The target was a TfoX N-terminal domain-containing protein from Alphaproteobacteria.

Target sequence: MGHDPKELQTVMAAACPPDLELGFRPMFGGIMGYAAGQAFASLSNVGLALKMTGADHAAMRAVPDVRPLRYEPDDPPSKSYLLVPDAMLSDRDSLRSWIARSAAGLKPTTRTPRKKLSEGK

Starting nanobody, numbered sequentially along the chain: QVQLQESGGGLVQAGGSLRLSCAASGYSISTSPSGWYRQAPGKEREFVAAIYNRGSTYYADSVKGRFTISRDNAKNTVYLQMNSLKPEDTAVYYCAAPRSRNDLIPGYWGQGTQVTVSS

Every statement about binding here came from a prediction of the interface, with structures and outcomes alike computed rather than measured.

The first mutant carried R54N in the binder's CDR2. The starting design could not be placed reliably on the target, so R54 had no known partners. The starting design was predicted to remain the better binder. The mutant could not be placed either, leaving the cost unexplained.

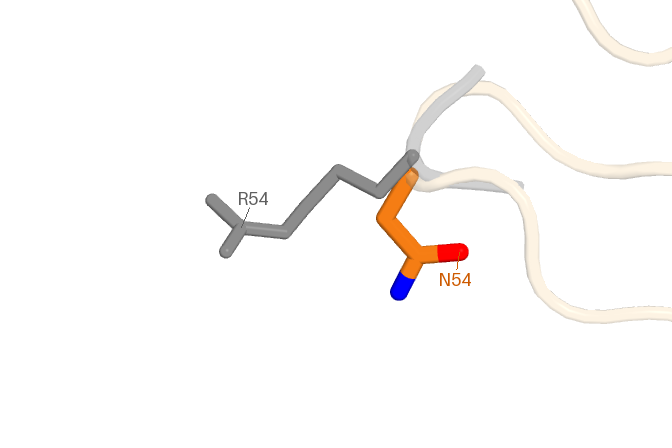
R54N, with the old side chain gray and the new one orange; target residues, blue in close-ups, were too distant to draw. In every panel, a dashed line is a polar contact in that particular model; the text counts only contacts that most of the models share.

N102L made a polar CDR3 residue with no assignable contacts hydrophobic. Predicted affinity after the edit was essentially unchanged, and N102 stayed. The complex remained uncertain, giving no view of what leucine might touch.

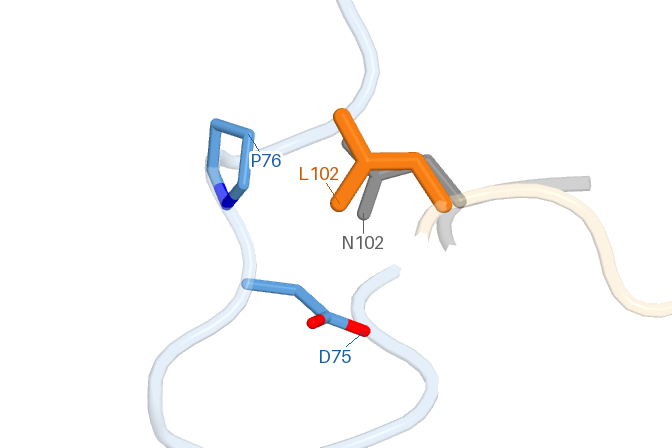
N102L with target D75 and P76.

P98Y put a large aromatic residue in place of a CDR3 proline whose partners were also unknown. Set against the starting design, the mutant showed inferior modelled binding. No dependable binding mode emerged to explain why.

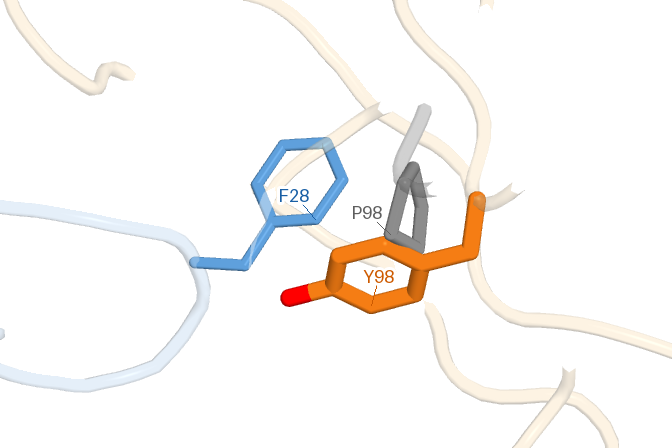
P98Y with target F28.

A96W enlarged an alanine at the base of CDR3, again without established contacts. The starting design was expected to stay ahead as a binder. The mutant's placement was unreliable, so crowding by tryptophan was only a guess.

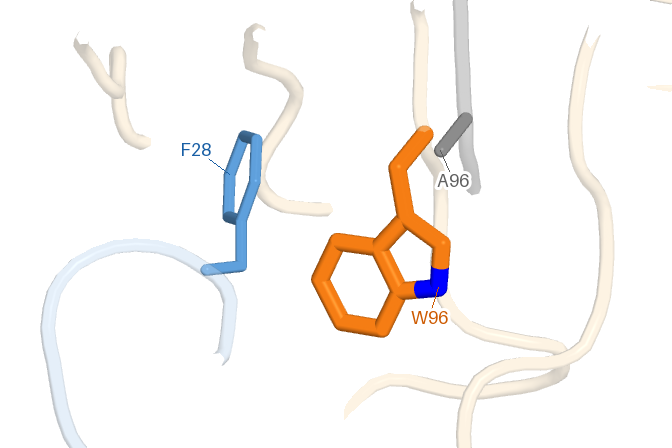
A96W with target F28.

L104I moved the branch point of a CDR3 side chain whose contacts were undefined. Predicted affinity improved, and this mutant became the best design so far. The complex was now well defined: I104 lay against target M27, M32 and Y71, and its backbone hydrogen-bonded to that of target F28. Isoleucine's shape probably suited this hydrophobic patch.

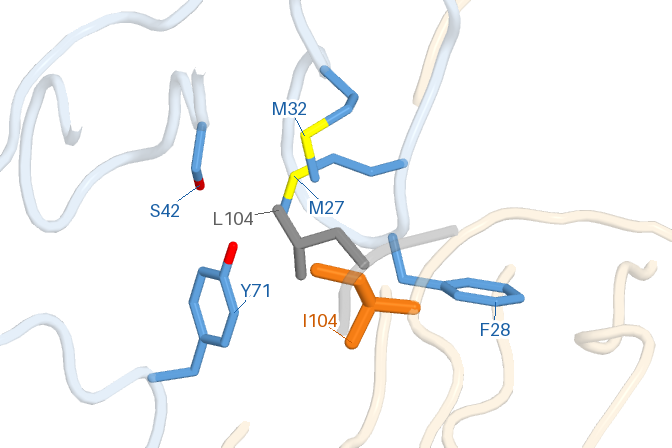
L104I with target M27, F28, M32 and Y71.

R54Y replaced the CDR2 arginine, which now touched target E72 and D74, hydrogen-bonded through its backbone to E72 and formed a salt bridge with D75. Compared with the best design so far, its computed binding was far inferior. The binder lost its defined placement, suggesting that this acidic target loop favored a positive side chain.

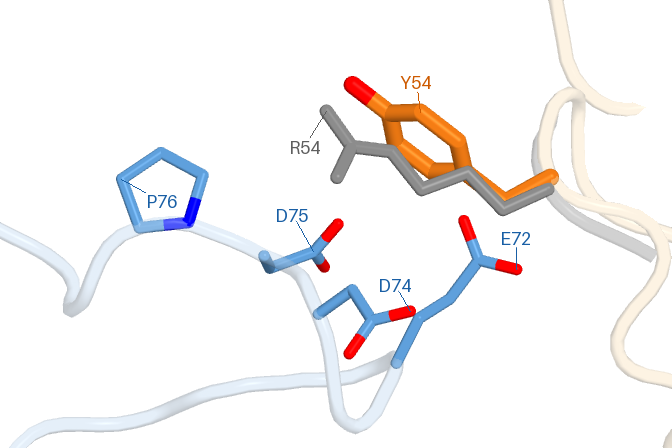
R54Y with target E72, D74, D75 and P76.

A96M lengthened the CDR3 alanine that rested against target F28. The best design so far was predicted to remain much the better binder. The mutant had no reliable docking position. Together with the tryptophan result, this suggested little spare room beside the target's ring.

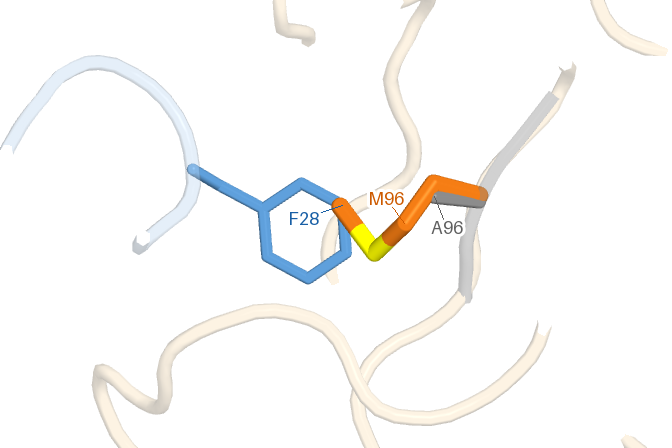
A96M with target F28.

N53S shortened a CDR2 residue that only grazed target E72. Modelled affinity rose, and the edit was carried forward with L104I. S53 also made only faint contact with E72, while binder Y58 gained packing against target G29, V46 and Y71. The benefit may have been indirect, with the smaller residue letting CDR2 settle differently.

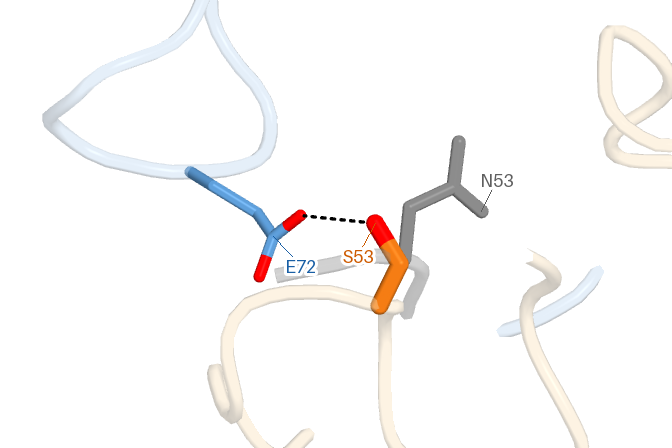
N53S with target E72.

G35L added a side chain to a CDR1 glycine at the edge of contact with target F28. Against the best design so far, the mutant's predicted binding was much poorer. No trustworthy complex remained. Leucine may have intruded on the space for F28 or disturbed the binder's own packing.

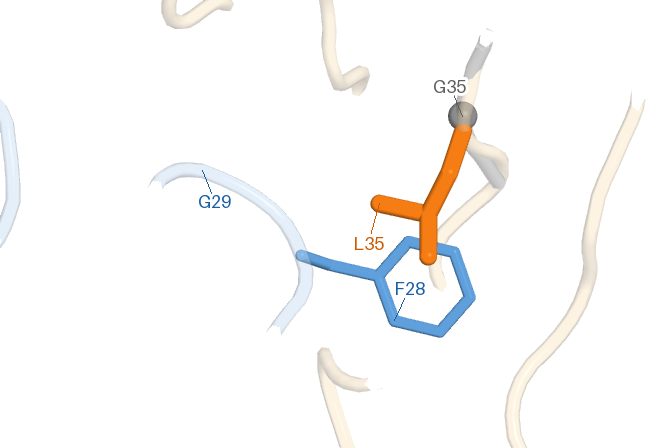
G35L with target F28 and G29.

P98F exchanged the CDR3 proline lying against target F28 for an aromatic residue. The best design so far kept a wide lead in predicted binding. The mutant could not be positioned with confidence. Like tyrosine, phenylalanine was perhaps too bulky here, and it also removed proline's restraint on the loop.

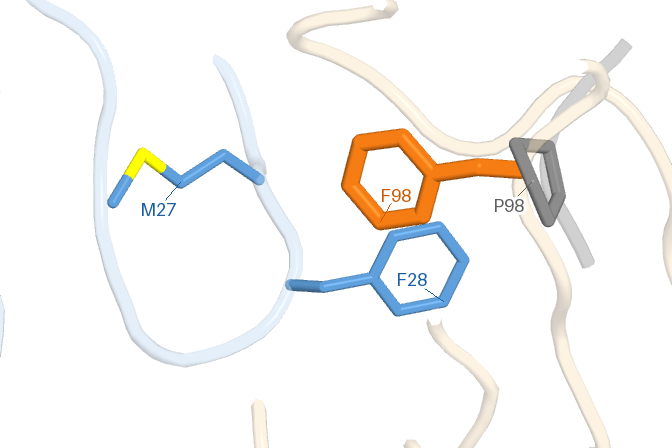
P98F with target M27 and F28.

I104L restored leucine in CDR3, where isoleucine touched target M32 and Y71 and shared a backbone hydrogen bond with F28. Computed affinity fell sharply. L104 kept the hydrogen bond and Y71 but lost M32. Binder Y37, Y58 and Y59 also lost contacts with target P26, Y71 and N45, respectively. Side-chain shape here seemed to affect how the whole binder sat.

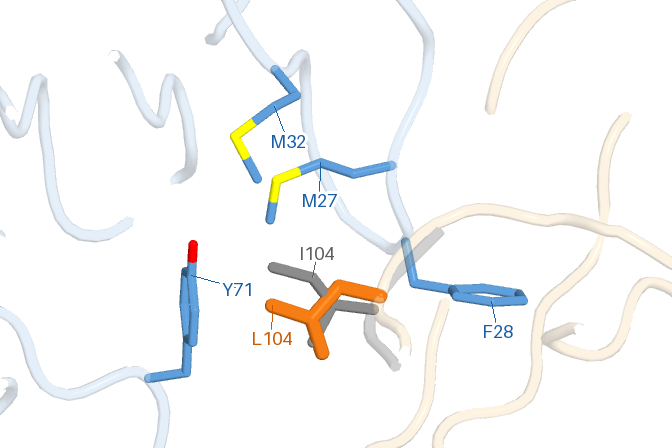
I104L with target M27, F28, M32 and Y71.

P98S put a small polar residue in place of the CDR3 proline that contacted target F28. Set beside the best design so far, the mutant was inferior in modelled binding. S98 scarcely reached F28. Binder Y37 and F47 gained contact with that ring, but binder E46 lost a salt bridge to target K6, and binder Y58 lost target V46 and Y71. Since both larger and smaller residues fared worse, proline's compact, rigid ring probably mattered.

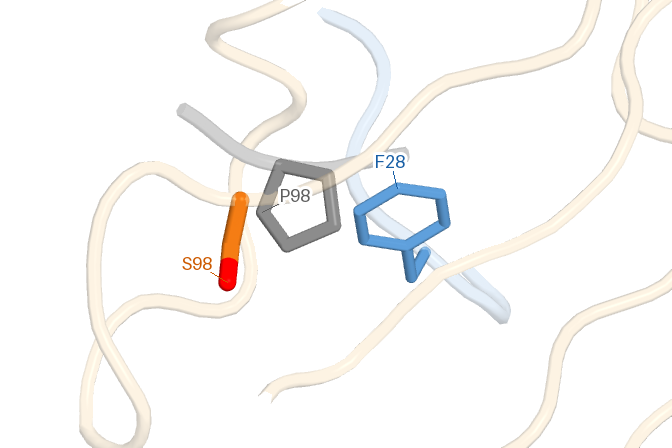
P98S with target F28.

R54G removed the CDR2 side chain from a residue that packed against and hydrogen-bonded to target E72 and D74 and paired with the charge of D75. The best design so far was expected to bind far better than this mutant. A settled binding mode was lost, plausibly because glycine gave up both charge and packing while loosening the loop.

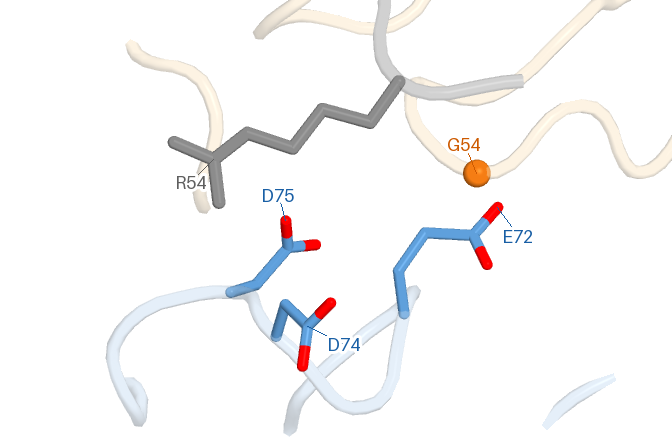
R54G with target E72, D74 and D75.

N102E introduced a longer, acidic side chain at a CDR3 position with no consistent target contact. Predicted affinity improved greatly, and the edit joined the best design so far. E102 lay along target S78 and K79, hydrogen-bonding to the S78 and S80 side chains and the K79 and S80 backbone. Its carboxylate apparently reached a cluster of hydrogen-bond donors that asparagine had not engaged. Contacts shifted elsewhere too: binder S53 and Y58 gained hydrogen bonds to target E72 and N45, respectively, while the salt bridge to target K6 disappeared.

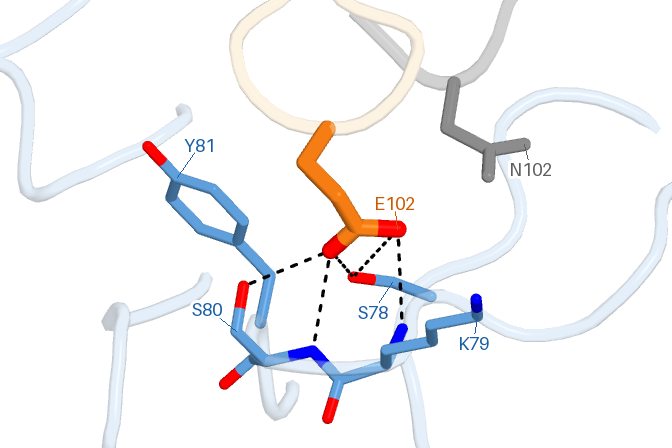
N102E with target S78, K79, S80 and Y81.

R54Y was tried again in this background, where the arginine touched and hydrogen-bonded to target E72 and D74 but lacked the D75 salt bridge. Against the best design so far, its computed binding was far inferior. Y54 kept the backbone bond to E72 and touched all three acidic residues, but lost the bond to the D74 backbone. Packing around binder E102 and I104 also shifted. Contact alone apparently could not replace arginine's charge and hydrogen bonding.

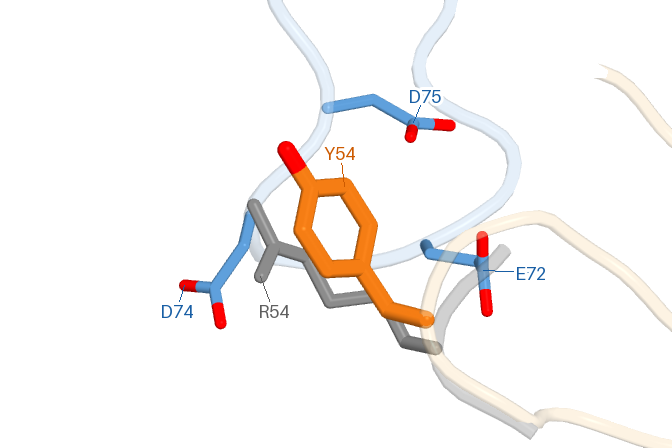
R54Y with target E72, D74 and D75.

S34V placed a branched hydrophobic residue at a CDR1 site that just brushed target F28. The best design so far was predicted to be outperformed, and the mutant took its place. V34 still hardly touched F28, although binder I104 gained contact with target M27. The direct contacts did not explain the gain; valine may have steadied the local strand.

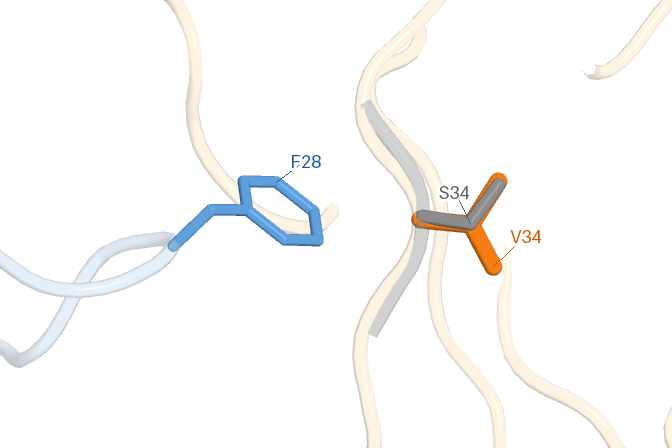
S34V with target F28.

E102T shortened and neutralized the CDR3 glutamate that hydrogen-bonded to target S78, K79 and S80. Modelled affinity was greatly reduced. T102 made only glancing contacts, including target S78 and Y81, and neighboring binder D103 lost its salt bridge to target K51. Binder R54 and I104 also lost contacts. Threonine probably lacked the reach and the carboxylate needed to hold this loop.

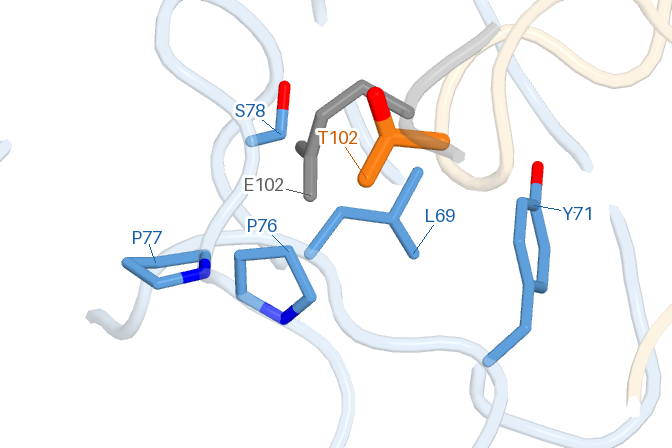
E102T with target Y71, P76, P77 and S78.

Y58N replaced a CDR2 tyrosine that rested on target G29 and N45 and hydrogen-bonded to N45. Compared with the best design so far, the mutant had weaker predicted binding. N58 kept G29 and formed a hydrogen bond to the backbone of target F28, but no longer reached N45. The new bond seemingly did not make up for tyrosine's length and surface.

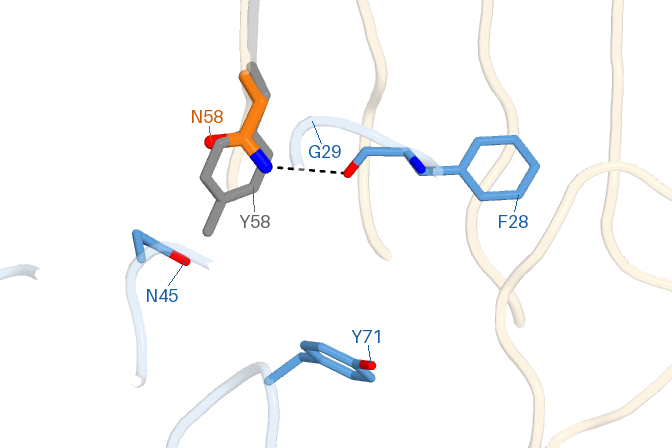
Y58N with target F28, G29, N45 and Y71.

G55R added a positive side chain to a CDR2 glycine whose backbone hydrogen-bonded to target E72. The best design so far was predicted to be roughly matched, and G55 stayed. R55 made the same backbone bond and no new contact, suggesting that its side chain did not engage the acidic loop.

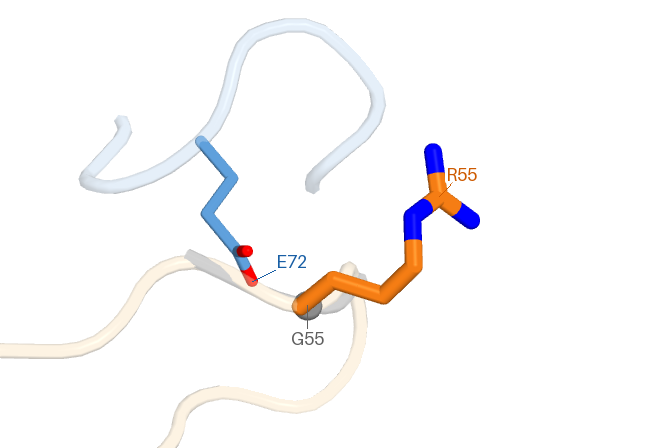
G55R with target E72.

The best design overall combined S34V, N53S, N102E and L104I. It had a confidently modelled interface and was predicted to bind far better than the start.

Final sequence: QVQLQESGGGLVQAGGSLRLSCAASGYSISTSPVGWYRQAPGKEREFVAAIYSRGSTYYADSVKGRFTISRDNAKNTVYLQMNSLKPEDTAVYYCAAPRSREDIIPGYWGQGTQVTVSS

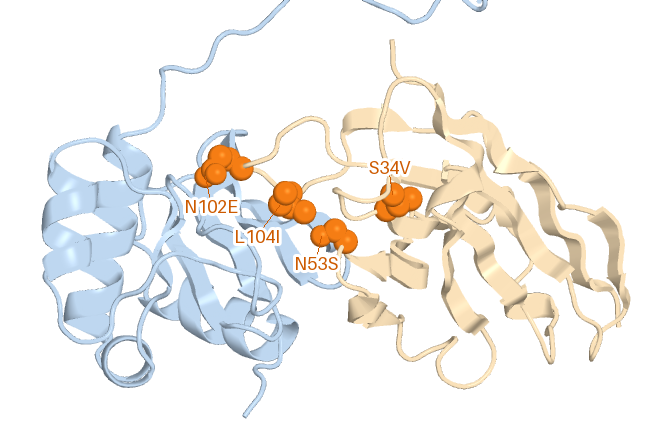
The final complex, with the target pale blue, the binder pale orange and side chains differing from the start as orange spheres.

The predictions favored a binder that enclosed target F28 without crowding it. Binder P33, Y37, F47, A50, Y52, A96, P98, I104 and P106 surrounded that residue, and G35, A96 and P98 fared better than every replacement tried. Position 104 favored isoleucine over leucine against target M27 and Y71, while binder I105 covered target M32 and Y34.

Around this hydrophobic center, the predictions favored polar side chains with enough reach: binder R54 at the acidic target loop of E72, D74 and D75, binder E102 at target S78 to S80, and binder Y58 at target N45. Binder D103 paired with target K51, though it was never varied. In the binder, serine at 53 and valine at 34 helped, probably indirectly, while extra positive charge at 55 brought no clear benefit. The changes to avoid, by these predictions, were bulk at 35, 96 or 98, loss of proline at 98 or arginine at 54, leucine at 104, and short neutral side chains at 58 or 102.